Engineer: The target is a putative antibiotic biosynthesis monooxygenase from bacteria.

Target sequence: MPDDSEPMSGYNGGYVDTKILVTLNMIVRPERRSDLLGAMRGILEPSRVERGCLSYRLYQEVQDENAFVLLEEWKTQKDLESHIRTDNQRQLLAIMDLLSEQYEVKFNTVSHTSGMELIENVLKRVGPR

Starting minibinder: SNEERIKEAVRKLREKRAENPNKPRKVMIYDDLARKLAEHLAEGRFDPGDVNLQSLLTLASVAIAQ

Predicted starting complex, target first:
Amino acid sequence: MPDDSEPMSGYNGGYVDTKILVTLNMIVRPERRSDLLGAMRGILEPSRVERGCLSYRLYQEVQDENAFVLLEEWKTQKDLESHIRTDNQRQLLAIMDLLSEQYEVKFNTVSHTSGMELIENVLKRVGPR
Amino acid sequence: SNEERIKEAVRKLREKRAENPNKPRKVMIYDDLARKLAEHLAEGRFDPGDVNLQSLLTLASVAIAQ
């Protein structure tokens, strides 16, 4: 099969080196907003110290005080799967179901990350005159 | 007391579970909250300043009210 052109021969022995970016968007019932903030404080720090957690941060939308994003970064798929089995994750599921009007979770495999050089390179480009 | 608050929350969560046998998502939440609160009872951890305990009690209160 010509699909074997990938330089890595798959996940040798279960090694997954690709970072996973997780976004959880929540719209919180207005009367439960302070409850959400209080409950999230109990799981943010414990989640941040888990193996492979690169980031675990809760953000509130500037123009909608009831809209929140929990942004998680995990070093590998295996680290994320271990996290999903923890009491911290189970408590997050309870928070989502009990306190939010709606939510959407996405798991994103990060194939490539660029920094400021992307912007700088675009701004430096001079097209055909 | 906080011990009595925890015992009451566990009891009410188990009642809510029994009232909702055909709602697997709710059953999971009730069981998990009750289990975690019962662990606090078993370990004697009733400190009002325990952030984890207070979060569990808040979630239990919301779950019971629904």

Analyst: All structures and binding outcomes here are computational predictions, and none has been measured.

Engineer: The first round pairs I29M with A63L. Binder I29, in helix 2, rests against target A94, D97 and L98, and A63, in helix 3, meets that same L98. Do these substitutions impair binding?

Analyst: No, predicted binding is left intact, and the parent sequence stays. M29 keeps target A94 and L98 but loses D97, while L63 still meets L98. These hydrophobic replacements seem tolerated, at least together.

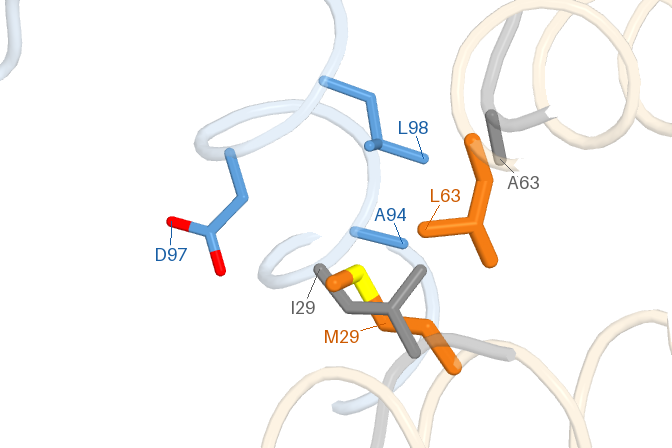
I29M and A63L near target A94, D97 and L98, with old side chains gray, new ones orange and target residues blue. These views use one predicted model apiece and draw its polar contacts as dashes; the text goes by what most predictions agree on, which may be fewer bonds.

Engineer: Binder S55, in helix 3, lies against target A39. Does S55G make the association less stable?

Analyst: No, computed stability is about the same, so serine stays. Glycine only grazes target G38, A39 and Q91, suggesting that the serine side chain adds little in this parent sequence.

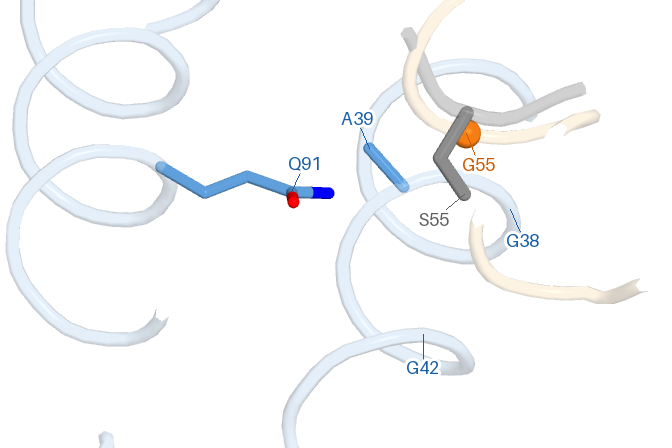
S55G with target G38, A39, G42 and Q91.

Engineer: Binder L57, in helix 3, has no consistent target contact. What's L57F likely to do to binding?

Analyst: Likely nothing, and it isn't kept. Phenylalanine finds no steady partner either. The salt bridge from binder D32 to target R90 disappears without evident cost.

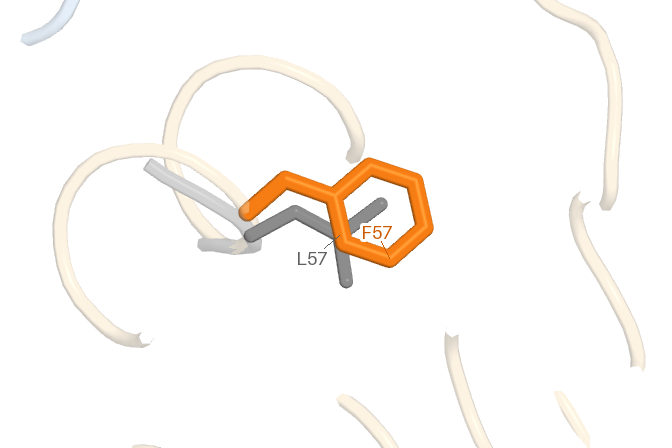
L57F, with no target residue near enough to draw.

Engineer: Binder R25, in helix 2, forms a salt bridge with target D97 and a hydrogen bond to Y103. Binder L59, in helix 3, nestles against target Q91, I95, L98 and L99. How does a variant with R25W and L59H compare with the parent sequence?

Analyst: It is predicted to bind far more weakly, with no reliable bound arrangement. Losing a charge pair and putting a polar ring in a hydrophobic patch could each hurt, but their effects can't be separated.

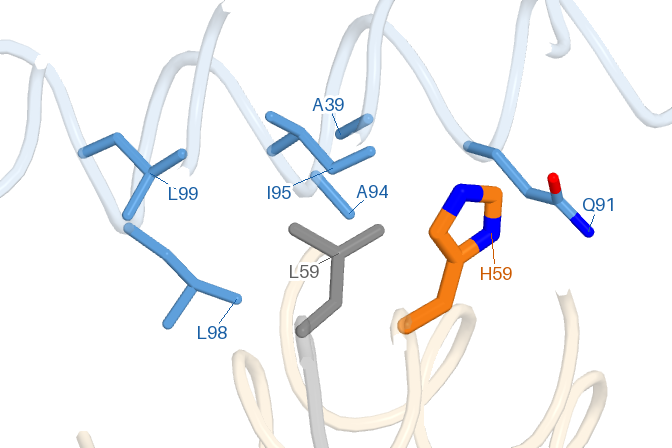
L59H with target A39, Q91, A94, I95, L98 and L99.

Engineer: R25P replaces that same arginine, and D32G replaces the helix 2 aspartate paired with target R90. Could they cost the binder some grip?

Analyst: Yes, the predicted grip loosens, and the binder's placement becomes uncertain. Both salt-bridging side chains are gone, and proline and glycine tend to destabilize helices, so either substitution could be responsible.

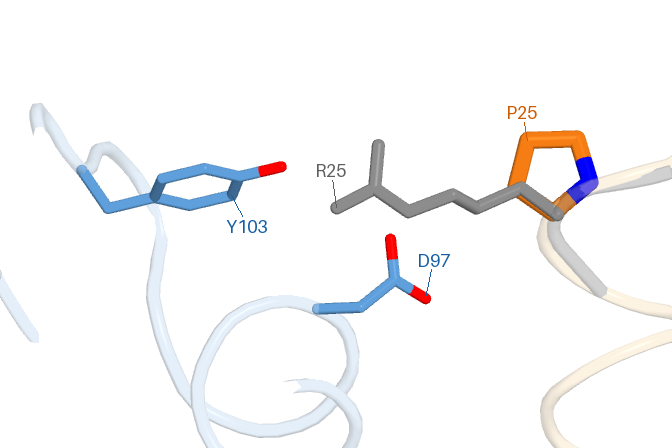
R25P with target D97 and Y103.

Engineer: Binder A63 touches target L98, and the binder's terminal Q66 hydrogen-bonds to that leucine's backbone. Predict the consequence of A63M with Q66I for target engagement.

Analyst: Probably weaker engagement, with no trustworthy pose to inspect. An isoleucine side chain cannot make that hydrogen bond, though this round doesn't isolate its effect.

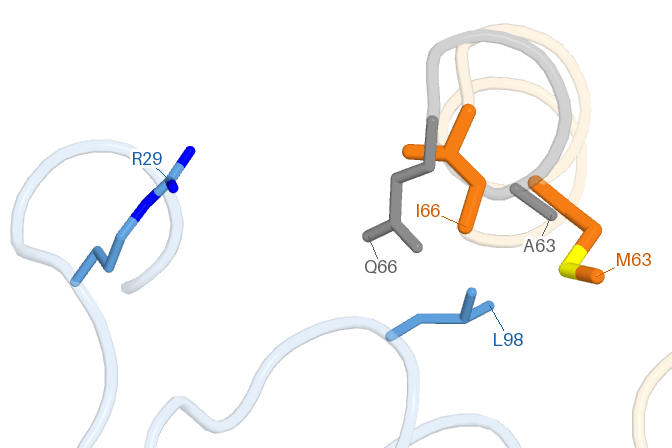
A63M and Q66I with target R29 and L98.

Engineer: Does A63M alone, beside target L98, impair binding?

Analyst: Yes, predicted binding is impaired even with Q66 intact. The new contacts are uncertain. Leucine is tolerated here alongside I29M, so methionine's longer reach may matter more than bulk.

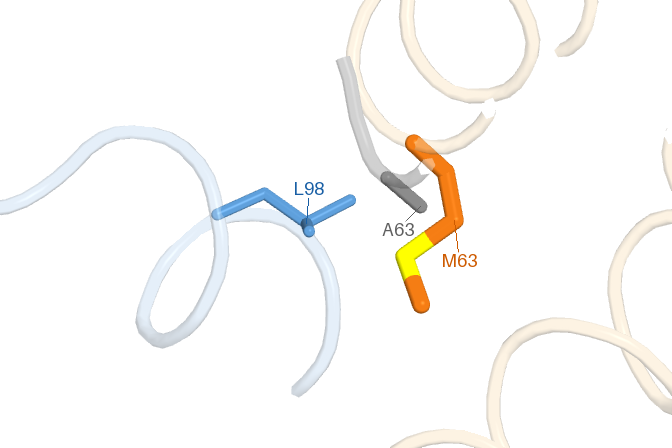
A63M with target L98.

Engineer: Does A63R, at that same contact, make the association less stable?

Analyst: Yes, the modelled association becomes far less stable and has no dependable pose. A long, charged side chain plausibly suits this hydrophobic spot even less than methionine does. The parent sequence is still the starting one.

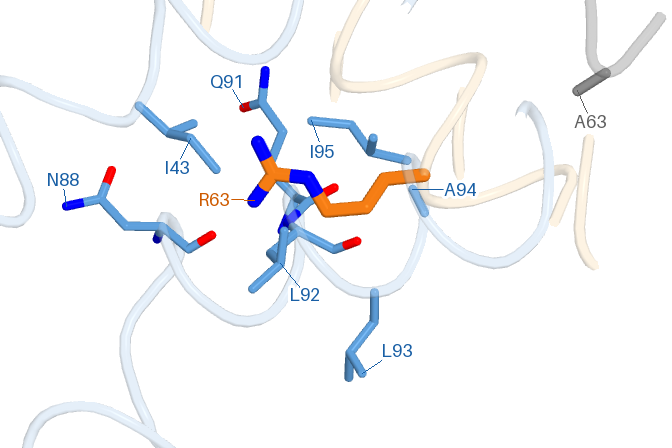
A63R laid onto the earlier design's pose, with target I43, N88, Q91, L92, L93, A94 and I95.

Engineer: Binder T58, in helix 3, leans on target D35. What's T58I likely to do to binding?

Analyst: Likely enhance it greatly, and this becomes the parent sequence. Isoleucine keeps target D35 and reaches G38 and A39, small residues that probably leave room for a larger hydrophobic group. Binder N52 gains hydrogen bonds to target Q91 and the G42 backbone, and binder S55 also bonds to Q91, suggesting that the helix seats better.

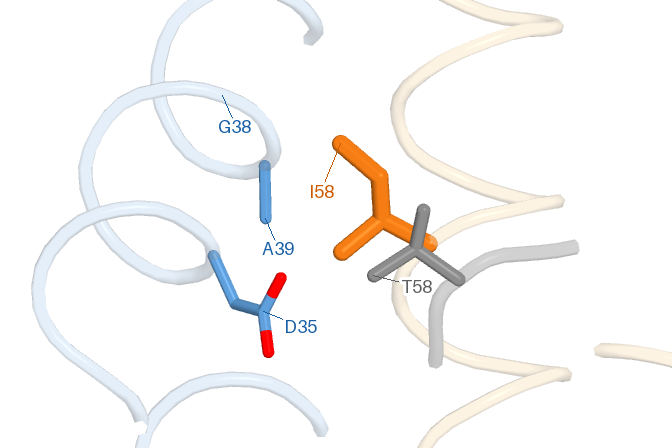
T58I with target D35, G38 and A39.

Engineer: Binder N52, in helix 3, now bonds to target G42 and Q91. How does the N52E variant compare with the parent sequence?

Analyst: It is expected to bind about as well, and isn't adopted. Glutamate loses both bonds and only brushes target G42, so those bonds appear dispensable here.

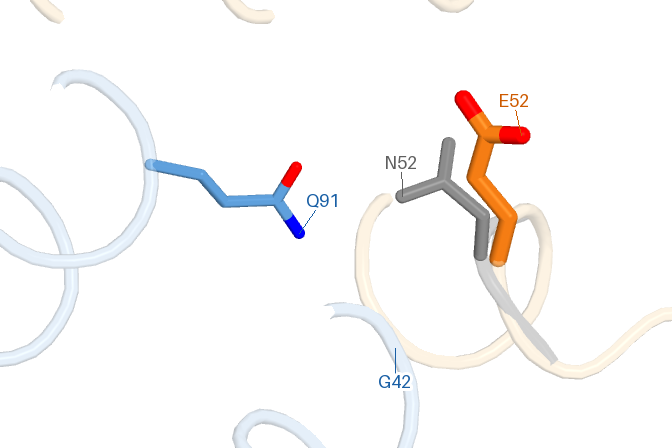
N52E with target G42 and Q91.

Engineer: Binder S55 sits against target A39, hydrogen-bonding to its backbone and to Q91. Could S55H cost some grip?

Analyst: Yes, the predicted grip loosens sharply. Histidine contacts target G38 and A39 and bonds to the G38 backbone, but the serine's hydrogen bonds vanish, as do those of binder N52. The ring is probably too large for such closely approaching helices.

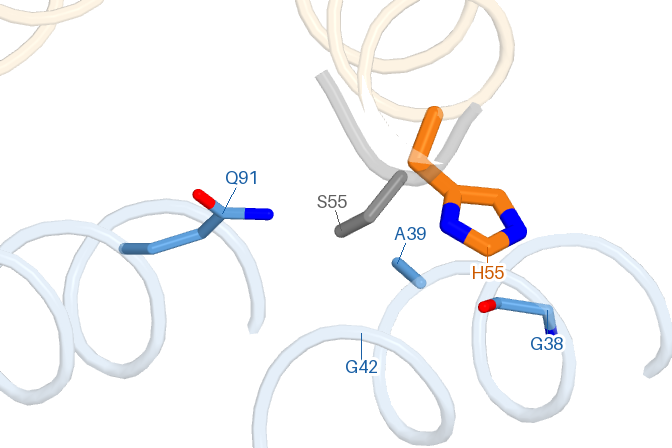
S55H with target G38, A39, G42 and Q91.

Engineer: Binder V62, in helix 3, contacts target R32 and L99. Predict the consequence of V62H for engagement.

Analyst: Probably no change, so valine stays. Histidine keeps both contacts and adds a hydrogen bond to target D35. Losses elsewhere, including binder I29's contact with target L98, may offset that gain.

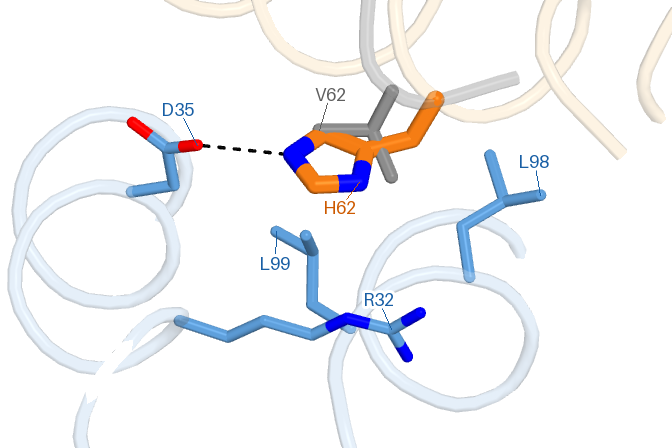
V62H with target R32, D35, L98 and L99.

Engineer: Binder I29 still lies across target A94, D97 and L98. Does I29K impair binding?

Analyst: Yes, computed binding is impaired. Lysine gains a salt bridge with target D97 and keeps L98, but loses A94. The earlier methionine retains A94, so hydrophobic coverage there may be worth more than another charge pair.

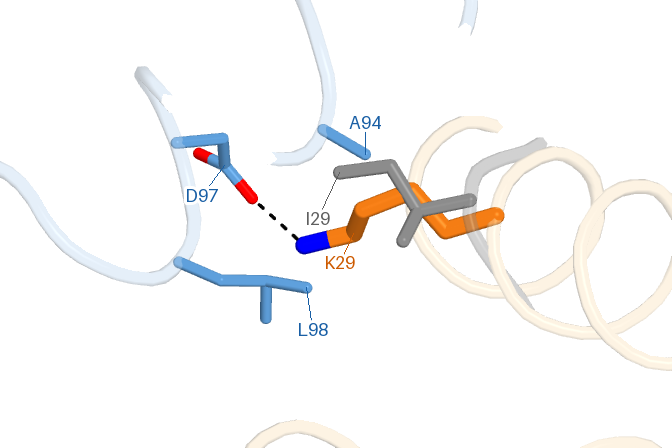
I29K with target A94, D97 and L98.

Engineer: Binder K36, in helix 2, touches target D87 and hydrogen-bonds to its backbone. Binder V51, in helix 3, touches target R41 and G42. Do K36M and V51D make the association less stable?

Analyst: No, the predicted association becomes far more stable, and both join T58I in the parent sequence. M36 rests on target D87 without the hydrogen bond, D51 forms a salt bridge with target R41, and binder L59 gains target A94. The charge pair is a plausible reason, but neither substitution is tested alone.

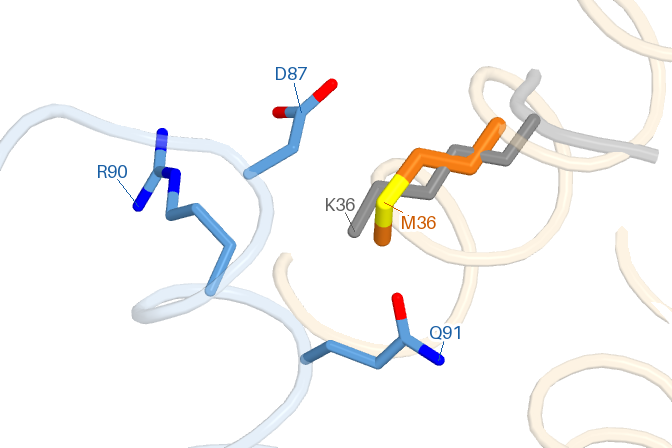
K36M with target D87, R90 and Q91.

Engineer: Binder L59 now sits among target A39, A94, I95, L98 and L99. What's L59F likely to do to binding?

Analyst: Likely diminish it greatly. Phenylalanine contacts target A39, I43, Q91 and I95, giving up A94, L98 and L99. The binder shifts, and its N52 and S55 lose hydrogen bonds. This patch seems to need leucine's shape as well as its hydrophobicity.

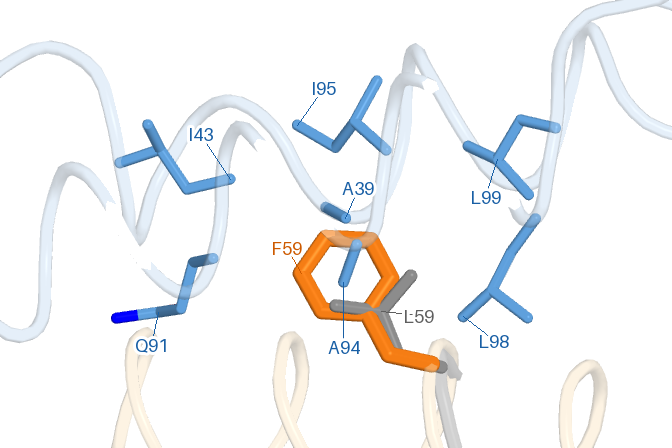
L59F with target A39, I43, Q91, A94, I95, L98 and L99.

Engineer: Binder S55 still bonds to target Q91 and the A39 backbone. How does the S55F variant compare with the parent sequence?

Analyst: It is predicted to bind far more weakly. Phenylalanine lies on target G38 and A39 without those bonds, and binder I58 loses G38. Since glycine is tolerated in the starting sequence, crowding seems a likelier cause than the missing hydroxyl alone.

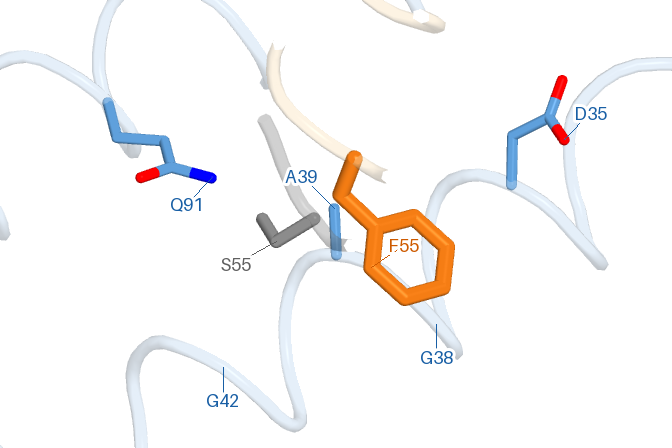
S55F with target D35, G38, A39, G42 and Q91.

Engineer: This round combines S55F, at that same serine, with D32Q, at the binder's salt bridge to target R90. Could the pair cost some grip?

Analyst: Yes, the modelled grip loosens greatly. Q32 touches target R90 without the salt bridge, and F55 again lies on target G38 and A39. S55F alone causes a large predicted loss, so it could account for this one.

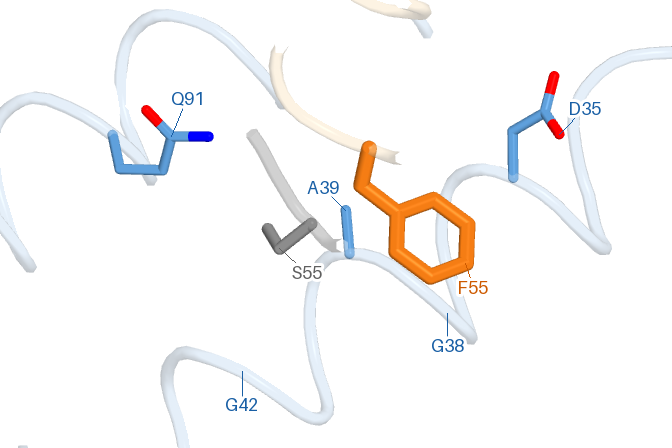
S55F in the paired variant, with target D35, G38, A39, G42 and Q91.

Engineer: Binder K23 lies in a loop with no lasting target contact, while N52 bonds to target G42 and Q91. Predict the consequence of K23D with N52E for engagement.

Analyst: Probably weaker engagement. D23 has no steady partner, E52 trades the hydrogen bonds for contact with target P46, and binder L59 loses target A94. N52E is neutral in the previous parent sequence, so K23D or repulsion from the neighboring binder D51 might matter. The contacts don't settle it.

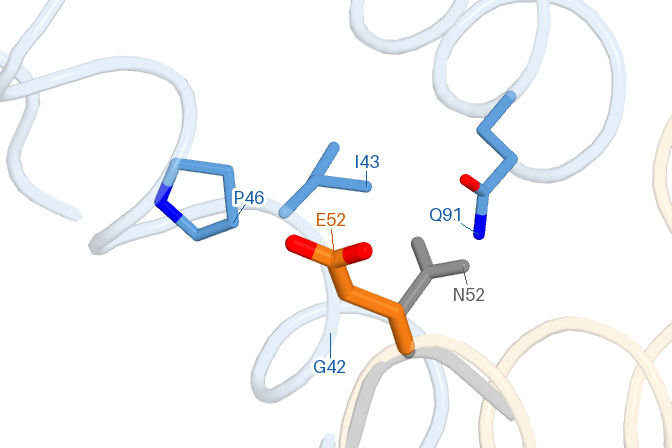
N52E with target G42, I43, P46 and Q91.

Engineer: N52A replaces that same hydrogen-bonding asparagine, and I58T replaces the isoleucine lying on target D35 and G38. Do they impair binding?

Analyst: Yes, predicted binding is severely impaired, so the parent sequence stands. A52 only skims target G42 and Q91, and T58 keeps just target D35. Given the large effect of T58I alone, reversing it probably contributes, though N52A may too.

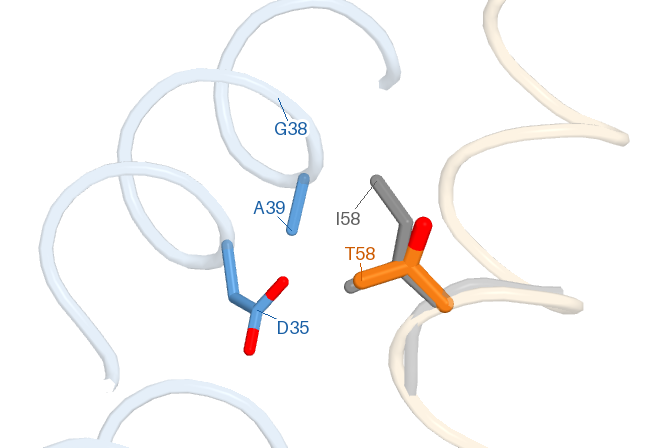
I58T with target D35, G38 and A39.

Engineer: Which design ranks best overall?

Analyst: The one carrying K36M, V51D and T58I. It is predicted to bind far better than the start, with a confidently modelled interface.

Final sequence: SNEERIKEAVRKLREKRAENPNKPRKVMIYDDLARMLAEHLAEGRFDPGDDNLQSLLILASVAIAQ

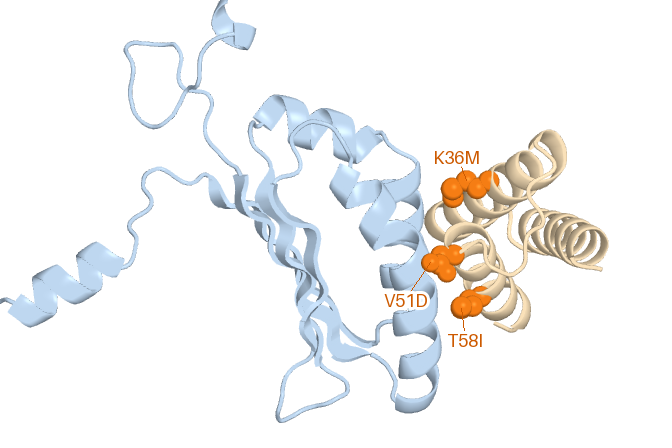
The final complex, with the target pale blue, the binder pale orange and side chains that differ from the start as orange spheres.

Engineer: What does this target want from a binder?

Analyst: The predictions favor a closely fitted hydrophobic center. That means leucine at binder position 59 against target A39, A94, I95, L98 and L99, isoleucine at 58 over target D35 and G38, and a nonpolar residue at 29 across target A94 and L98. Binder position 55 does best small, with serine offering hydrogen bonds, and alanine suffices at 63.

Around that center, the favored design pairs binder R25 with target D97, binder D32 with target R90, and binder R35 with target D87. Binder D51, facing target R41, and binder M36 are favored as a pair.

On the binder, the predictions argue against rings at 55, phenylalanine at 59, lysine at 29, and methionine or arginine at 63. They also suggest that an added hydrogen bond or salt bridge is worth little when it costs a close fit.